# An antibody Fv against a bacterial DUF5659 domain

The surface this antibody covers on a bacterial DUF5659 domain-containing protein combines helices, a short strand and neighbouring loops, with hydrophobic side chains flanked by acidic ones. Every structure and binding outcome here is computed, with nothing measured.

Target: MHTQPNKITFPTDNFQLACYLISEAIPLHSVDKANPRRVVFVFEESEQRKALTQKFLAYKALVEPHRFFSAQKDLKQLIYQNR

Starting design: VH: DVQLQESGPSLVKPSQTLSLTCSVTGDSSNFLSWSWIRKFPGNRLEYMGYVNLGSITSYNPSLKSRISITRDTSKNQYYLDLNSVTTEDTATYYCANGGYDYWGQGTLVTVSA VL: DIVLTQSPATLSVTPGNSVSLSCRASQSISSYLHWYQQKSHESPRLLIKAASERVSGIPSRFSGSGSGTDFTLSINSVETEDFGMYFCQQYDSRHKTFGGGTKLEIK

The predicted pose of the binder on its target:
């Protein structure tokens, strides 16, 4: 349930950034659904993850469309899967 | 209370494909990426690669031409295929989750004529 | 590849004494380093995350320190259950690498 950055993980509630990081093969460790109105995606922290996030925020990210769509589809299914 | 278990052949001939399965039991809802690691004789560990959501993979560059890691979430299984093996691929093979806090028990694969 | 060099290769110790194990990286990896223990006939066990963060359930006699290129795993008052192999692993990028290991054995 960590929602703050640390040396081990990078949490984000930005769905599009999460899809981008997944499509760029940054390991997704967990998804924190404790607040259903603010789902948090928890990634492995690294210098590569930081660099990708900077590209994304600067509107400089480029993606392979099938990888991005596949990440988005699976992440939506994970988020909206009801019990 | 998650358990990982590797399975597959213990003996493979050179030039064949080594195929292993990692089966996950227990509560795996927080396991969203899986890795394969191998240990050679002489206690050297090598990271082989992993698979993420969307079946997105990342491979060790030295294995990139020979390796495939896939998943079947309906069976809660993760697969390693290593093509064109040689005796230098003899190792104990492990699967682990993305955080590396859960590992399978390992399976020894010997590549021999 | 980022090379991790562990030293010594073998470390003999009498139970009750303390030891330090070294891991040196070929380039800066910040604090992106894990430590593992592997006992005979067992799988690797994650001990320390991110150079210094002890995993829940790991005894407090284990600690990690360092950043950049030089890292240390310390074991205060070694117990008989601590003998085995110890590995460091970097995760600074997608391609992870391991050190060659240090064998901790009874003196």

Numbering runs sequentially along each chain. Binder residues are marked VH or VL, and unmarked residues belong to the target. Each mutant is built on the current lead, initially the starting design, and compared with it.

## The centre and the VL flank

What happens with VH N30D/Y50R and VL D92N?

Result: The prediction is about level, and the lead stands. VH Y50 lies against A25 and P27 and hydrogen-bonds to the A25 backbone, whereas arginine keeps only the P27 contact. VH position 30 remains peripheral. VL N92 makes new backbone hydrogen bonds with E47 and Q48, which may offset the losses.

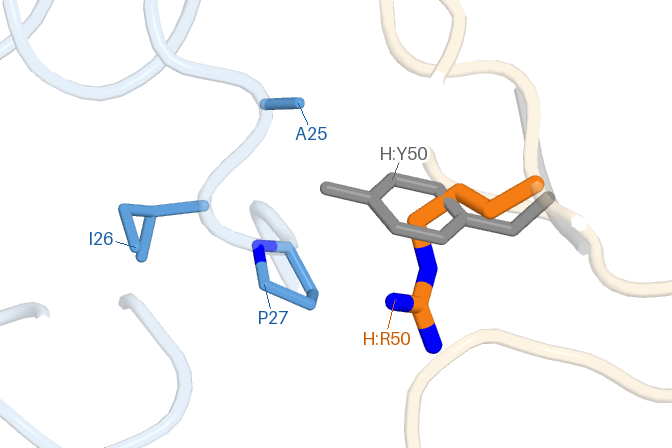
VH Y50R near target A25, I26 and P27, with the old side chain gray, the new one orange and target residues blue. The close-ups each come from a single predicted structure, whose polar contacts are dashed; a bond that most other predictions lack is treated as absent in the text.

How does VH Y50K fare alongside VL Y32T/S52R?

Result: It comes out far behind in the prediction, with no reliable bound arrangement. Besides VH Y50, it replaces VL S52, which hydrogen-bonds to K7, and VL Y32, which covers E45 to E47 and hydrogen-bonds to E47 and K50. Losing both broad rings may be too much, though the mutations cannot be separated.

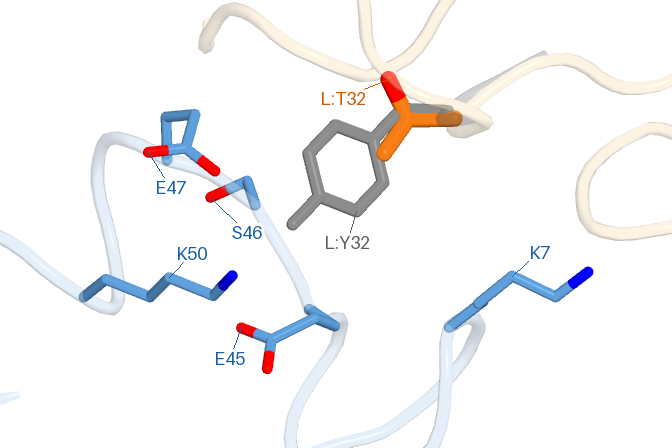
VL Y32T, overlaid on the lead's pose, near target K7, E45, S46, E47 and K50.

## CDR-H3 and the VL charges

What does VH G99P do?

Result: This is a predicted gain, and it becomes the current lead. Glycine only grazes H29, while proline rests against it. The added surface, and perhaps a stiffer CDR-H3, appear to outweigh a lost hydrogen bond from VL Y91 to the K7 backbone.

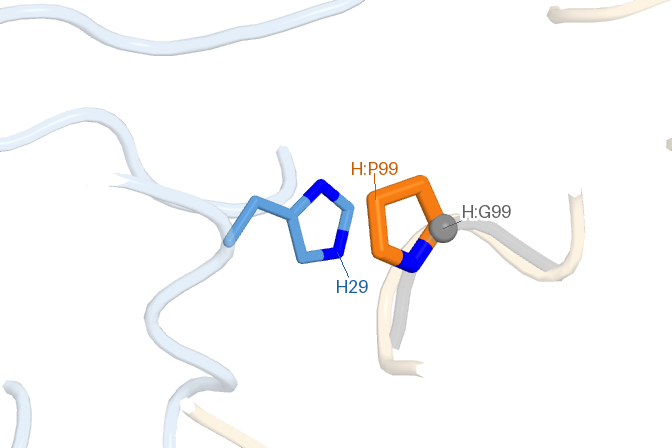
VH G99P beside target H29.

And next door, VH G98V?

Result: The mutation is predicted to be harmful and is dropped. Valine reaches P27, but the glycine's backbone hydrogen bond to H29 disappears. A branched side chain may prevent the loop from presenting its backbone in the same way.

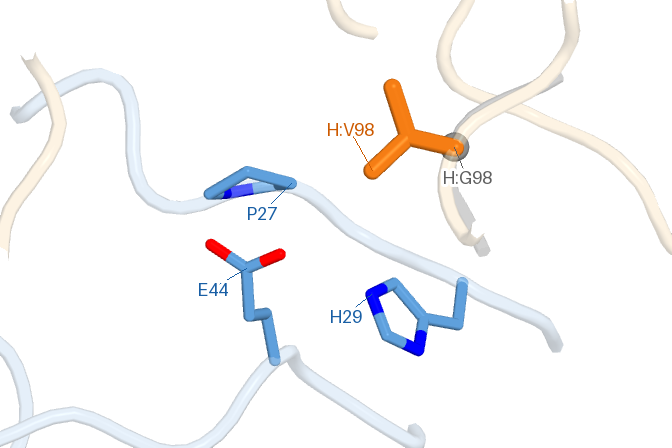
VH G98V with target P27, H29 and E44.

What about VL E53T/K96R?

Result: The pair is predicted to be harmless but no help, so the lead is unchanged. Threonine touches I8 as glutamate does, and arginine preserves the lysine's salt bridge to E44. Each seems able to do its predecessor's job.

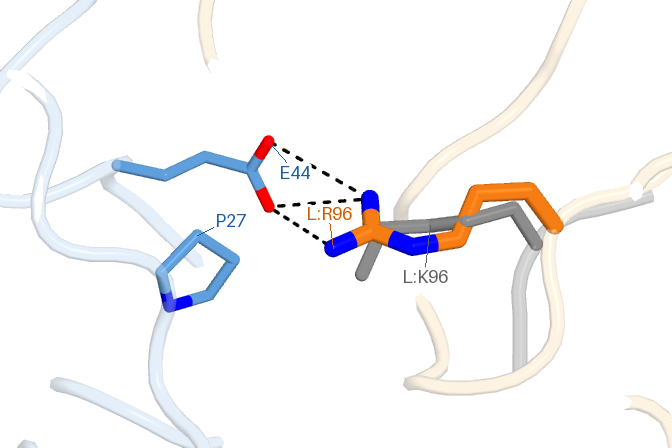
VL K96R with target P27 and E44.

## The hydrophobic patch and D74

How does the interface respond to VH L32F/G54S?

Result: The mutant comes out ahead in the prediction and takes the lead. In CDR-H1, phenylalanine keeps the leucine's contacts with L28, S30, V31 and L78 and also meets H29. In CDR-H2, serine sits against S70 and hydrogen-bonds to D74, where glycine bonded to both through its backbone. VH L53 also picks up I22 and L78. Fuller packing is a plausible cause, but neither mutation can claim it alone.

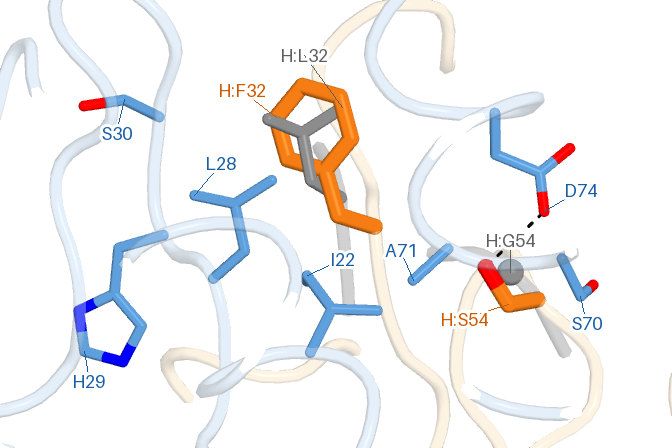
VH L32F/G54S among target I22, L28, H29, S30, S70, A71 and D74.

With acidic D74 so close, what does VH S54R bring?

Result: It brings a large predicted loss and is discarded. Arginine lies along D74 without forming a salt bridge and hydrogen-bonds to Q77 instead. The serine's S70 contact and D74 hydrogen bond both go, suggesting that this site suits a short side chain.

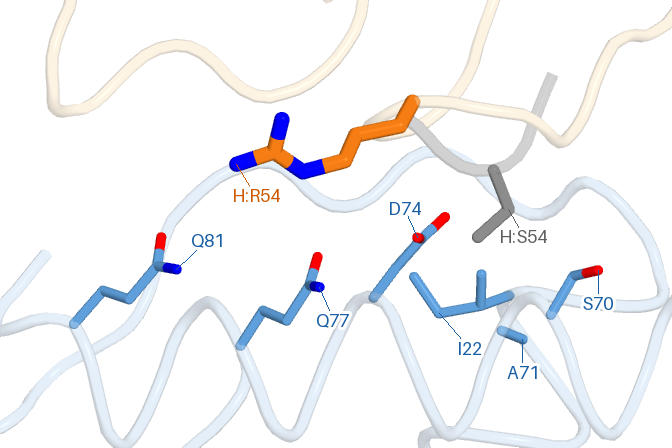
VH S54R near target S70, A71, D74 and Q77.

## Around E44 and the CDR1 loops

What follows from VH Y100E with VL K96H?

Result: By the model, this mutant is much less likely to bind, and no dependable complex emerges. VH Y100 only brushes E44, but glutamate there would put like charges close together. Histidine is shorter than lysine and mostly neutral, so it probably cannot maintain the E44 salt bridge.

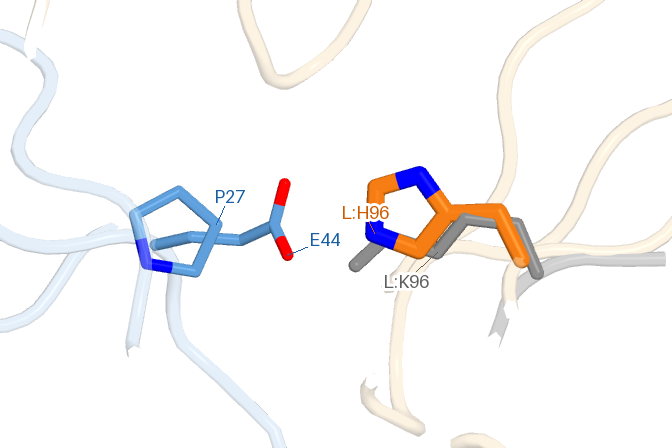
VL K96H, overlaid on the lead's pose, near target P27 and E44.

Where do VH F32W/I56L and VL Y32M leave the design?

Result: They leave it far behind in the prediction. Despite its size, tryptophan loses the phenylalanine's contacts with H29 and V31. VH L56 lets go of I22, and VL M32 gives up both the E47 contact and the K50 hydrogen bond. Shape and polar groups seem to matter beyond simple hydrophobicity.

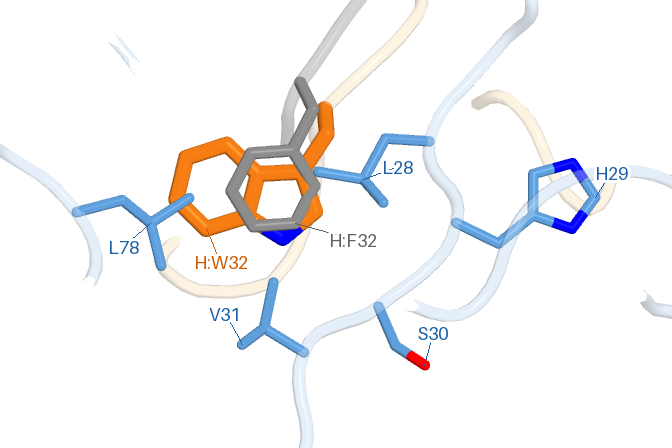
VH F32W against target L28, H29, S30, V31 and L78.

## CDR-L3 and its neighbours

What is the effect of VL S93Q?

Result: The prediction hardly moves, and the lead stays. Serine sits against Q48, while the longer glutamine scarcely reaches it, so this contact probably contributes little.

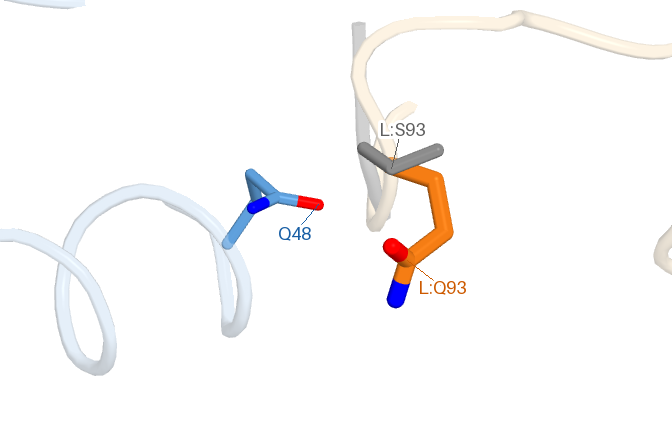
VL S93Q beside target Q48.

How about VL S30V/Y91F/K96N?

Result: The combination is predicted to be very harmful. Valine touches E47 but cannot reproduce the serine's hydrogen bond, and asparagine loses the E44 salt bridge. Phenylalanine still lies on E44 as tyrosine does. VL D92 also ends up near the like-charged E47, so poorer pairing with these glutamates is a likely explanation.

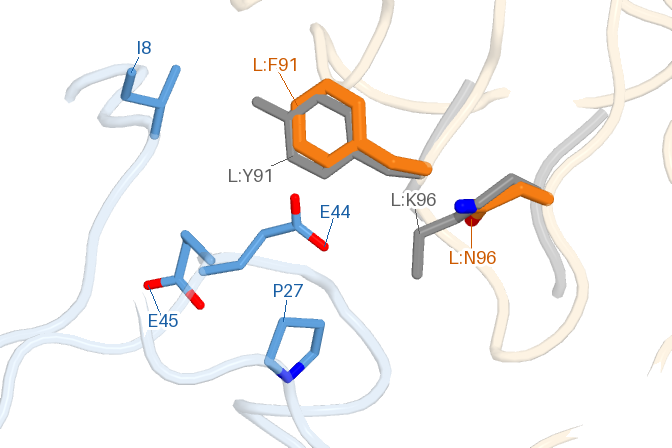
VL Y91F/K96N with target I8, P27, E44 and E45.

## The aromatic contacts and CDR-H2

What becomes of VH F32G/Y50T with VL Y32K?

Result: The predicted loss is large, and the model cannot place the antibody with confidence. Rings disappear from the L28 patch, from A25 and P27, and from the E45 to E47 stretch. Lysine might suit those glutamates, but any such benefit fails to rescue the combination.

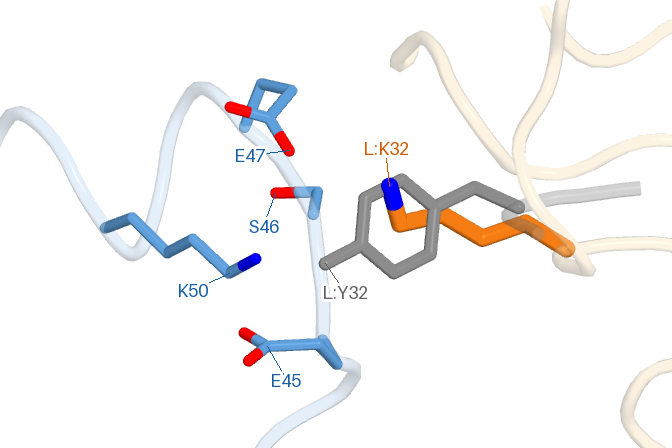
VL Y32K near target E45, S46, E47 and K50.

How does VH L53R compare with the lead?

Result: It is less likely to bind, by the model. Arginine forms a salt bridge with D74 and still touches L78, but abandons I22. The new charge pair apparently does not repay the loss of leucine from a partly hydrophobic site.

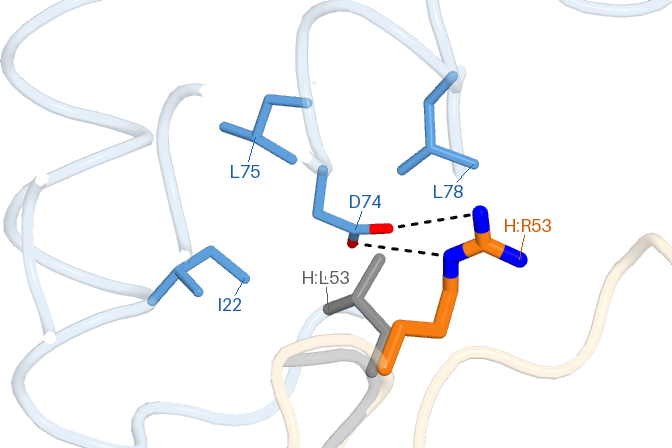
VH L53R among target I22, D74, L75 and L78.

What do VH S33P/S54G/T57I do together?

Result: They come out far behind in the prediction. Proline gains contact with P27, and position 57 remains marginal near A25. Glycine surrenders the serine's hold on S70 and D74, while VH F32 slips off S30 and V31. Earlier leads tolerate that glycine, so a wider shift of the loops may be involved.

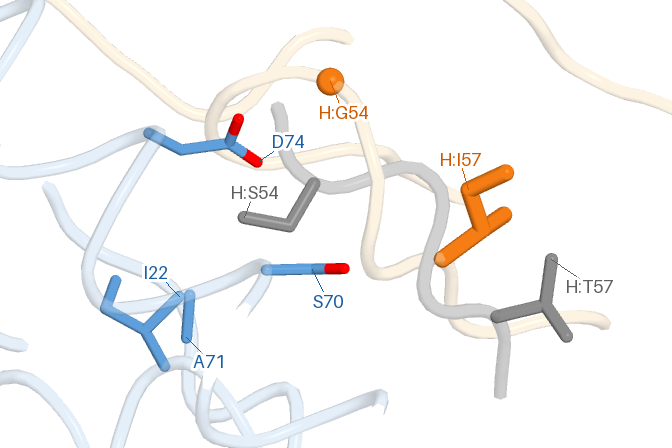
VH S54G/T57I near target I22, S70, A71 and D74.

And VH S33V with VL S93N/K96R?

Result: These mutations are predicted to be helpful and are carried forward. Valine settles against P27, which serine only skims. Arginine keeps the E44 salt bridge, asparagine loosens the Q48 contact, and VL Y32 regains a hydrogen bond to E47. Since VL K96R appears in an earlier neutral mutant, valine is a tempting explanation, but it is never tested alone.

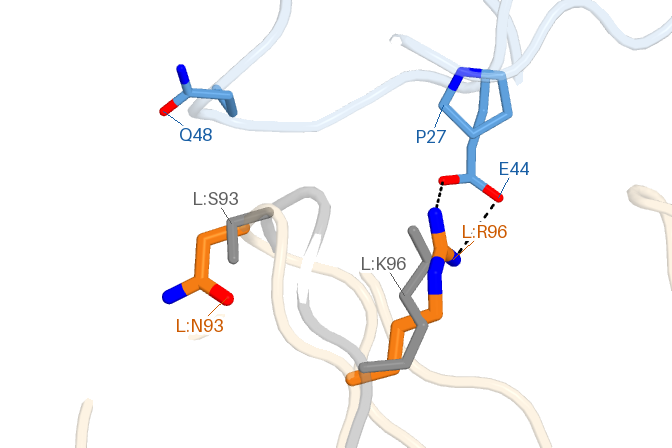
VL S93N/K96R with target P27, E44 and Q48.

## What this target wants

That mutant is the best overall, carrying VH L32F/S33V/G54S/G99P and VL S93N/K96R. It comes out far ahead of the starting design in the prediction, with a confidently modelled interface.

Final design: VH: DVQLQESGPSLVKPSQTLSLTCSVTGDSSNFFVWSWIRKFPGNRLEYMGYVNLSSITSYNPSLKSRISITRDTSKNQYYLDLNSVTTEDTATYYCANGPYDYWGQGTLVTVSA VL: DIVLTQSPATLSVTPGNSVSLSCRASQSISSYLHWYQQKSHESPRLLIKAASERVSGIPSRFSGSGSGTDFTLSINSVETEDFGMYFCQQYDNRHRTFGGGTKLEIK

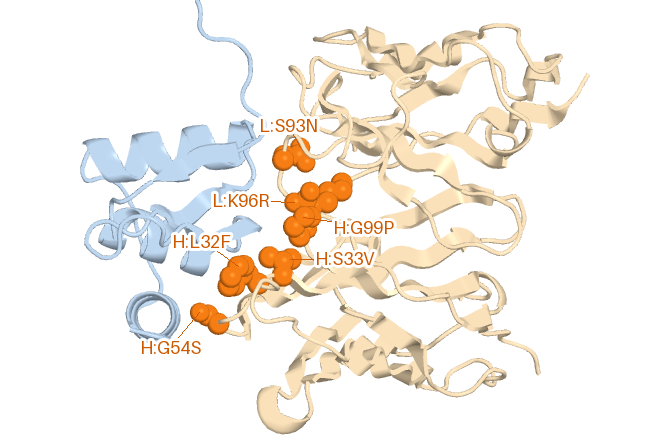
The final complex, with the target pale blue, the binder pale orange and side chains that differ from the start as orange spheres.

The predictions favor close-fitting nonpolar side chains across the VH side: phenylalanine at VH 32 over L28 to V31 and L78, valine at VH 33 on P27, leucine at VH 53 between I22 and L78, and proline at VH 99 on H29. They also favor glycine at VH 98, a small serine at VH 54 beside D74, and, less conclusively, tyrosine at VH 50.

On the VL side, they favor tyrosine at VL 32 against E45 to E47 and K50, and lysine or arginine at VL 96 facing E44, with VL R94 paired to E24. Every mutant that replaces VL Y32 or removes the VL 96 charge is predicted to fare much worse, though always alongside other mutations.

They disfavor stripping out several aromatic rings at once, or putting arginine at VH 53 or 54, where a nearby acid does not seem to make up for a poorer fit.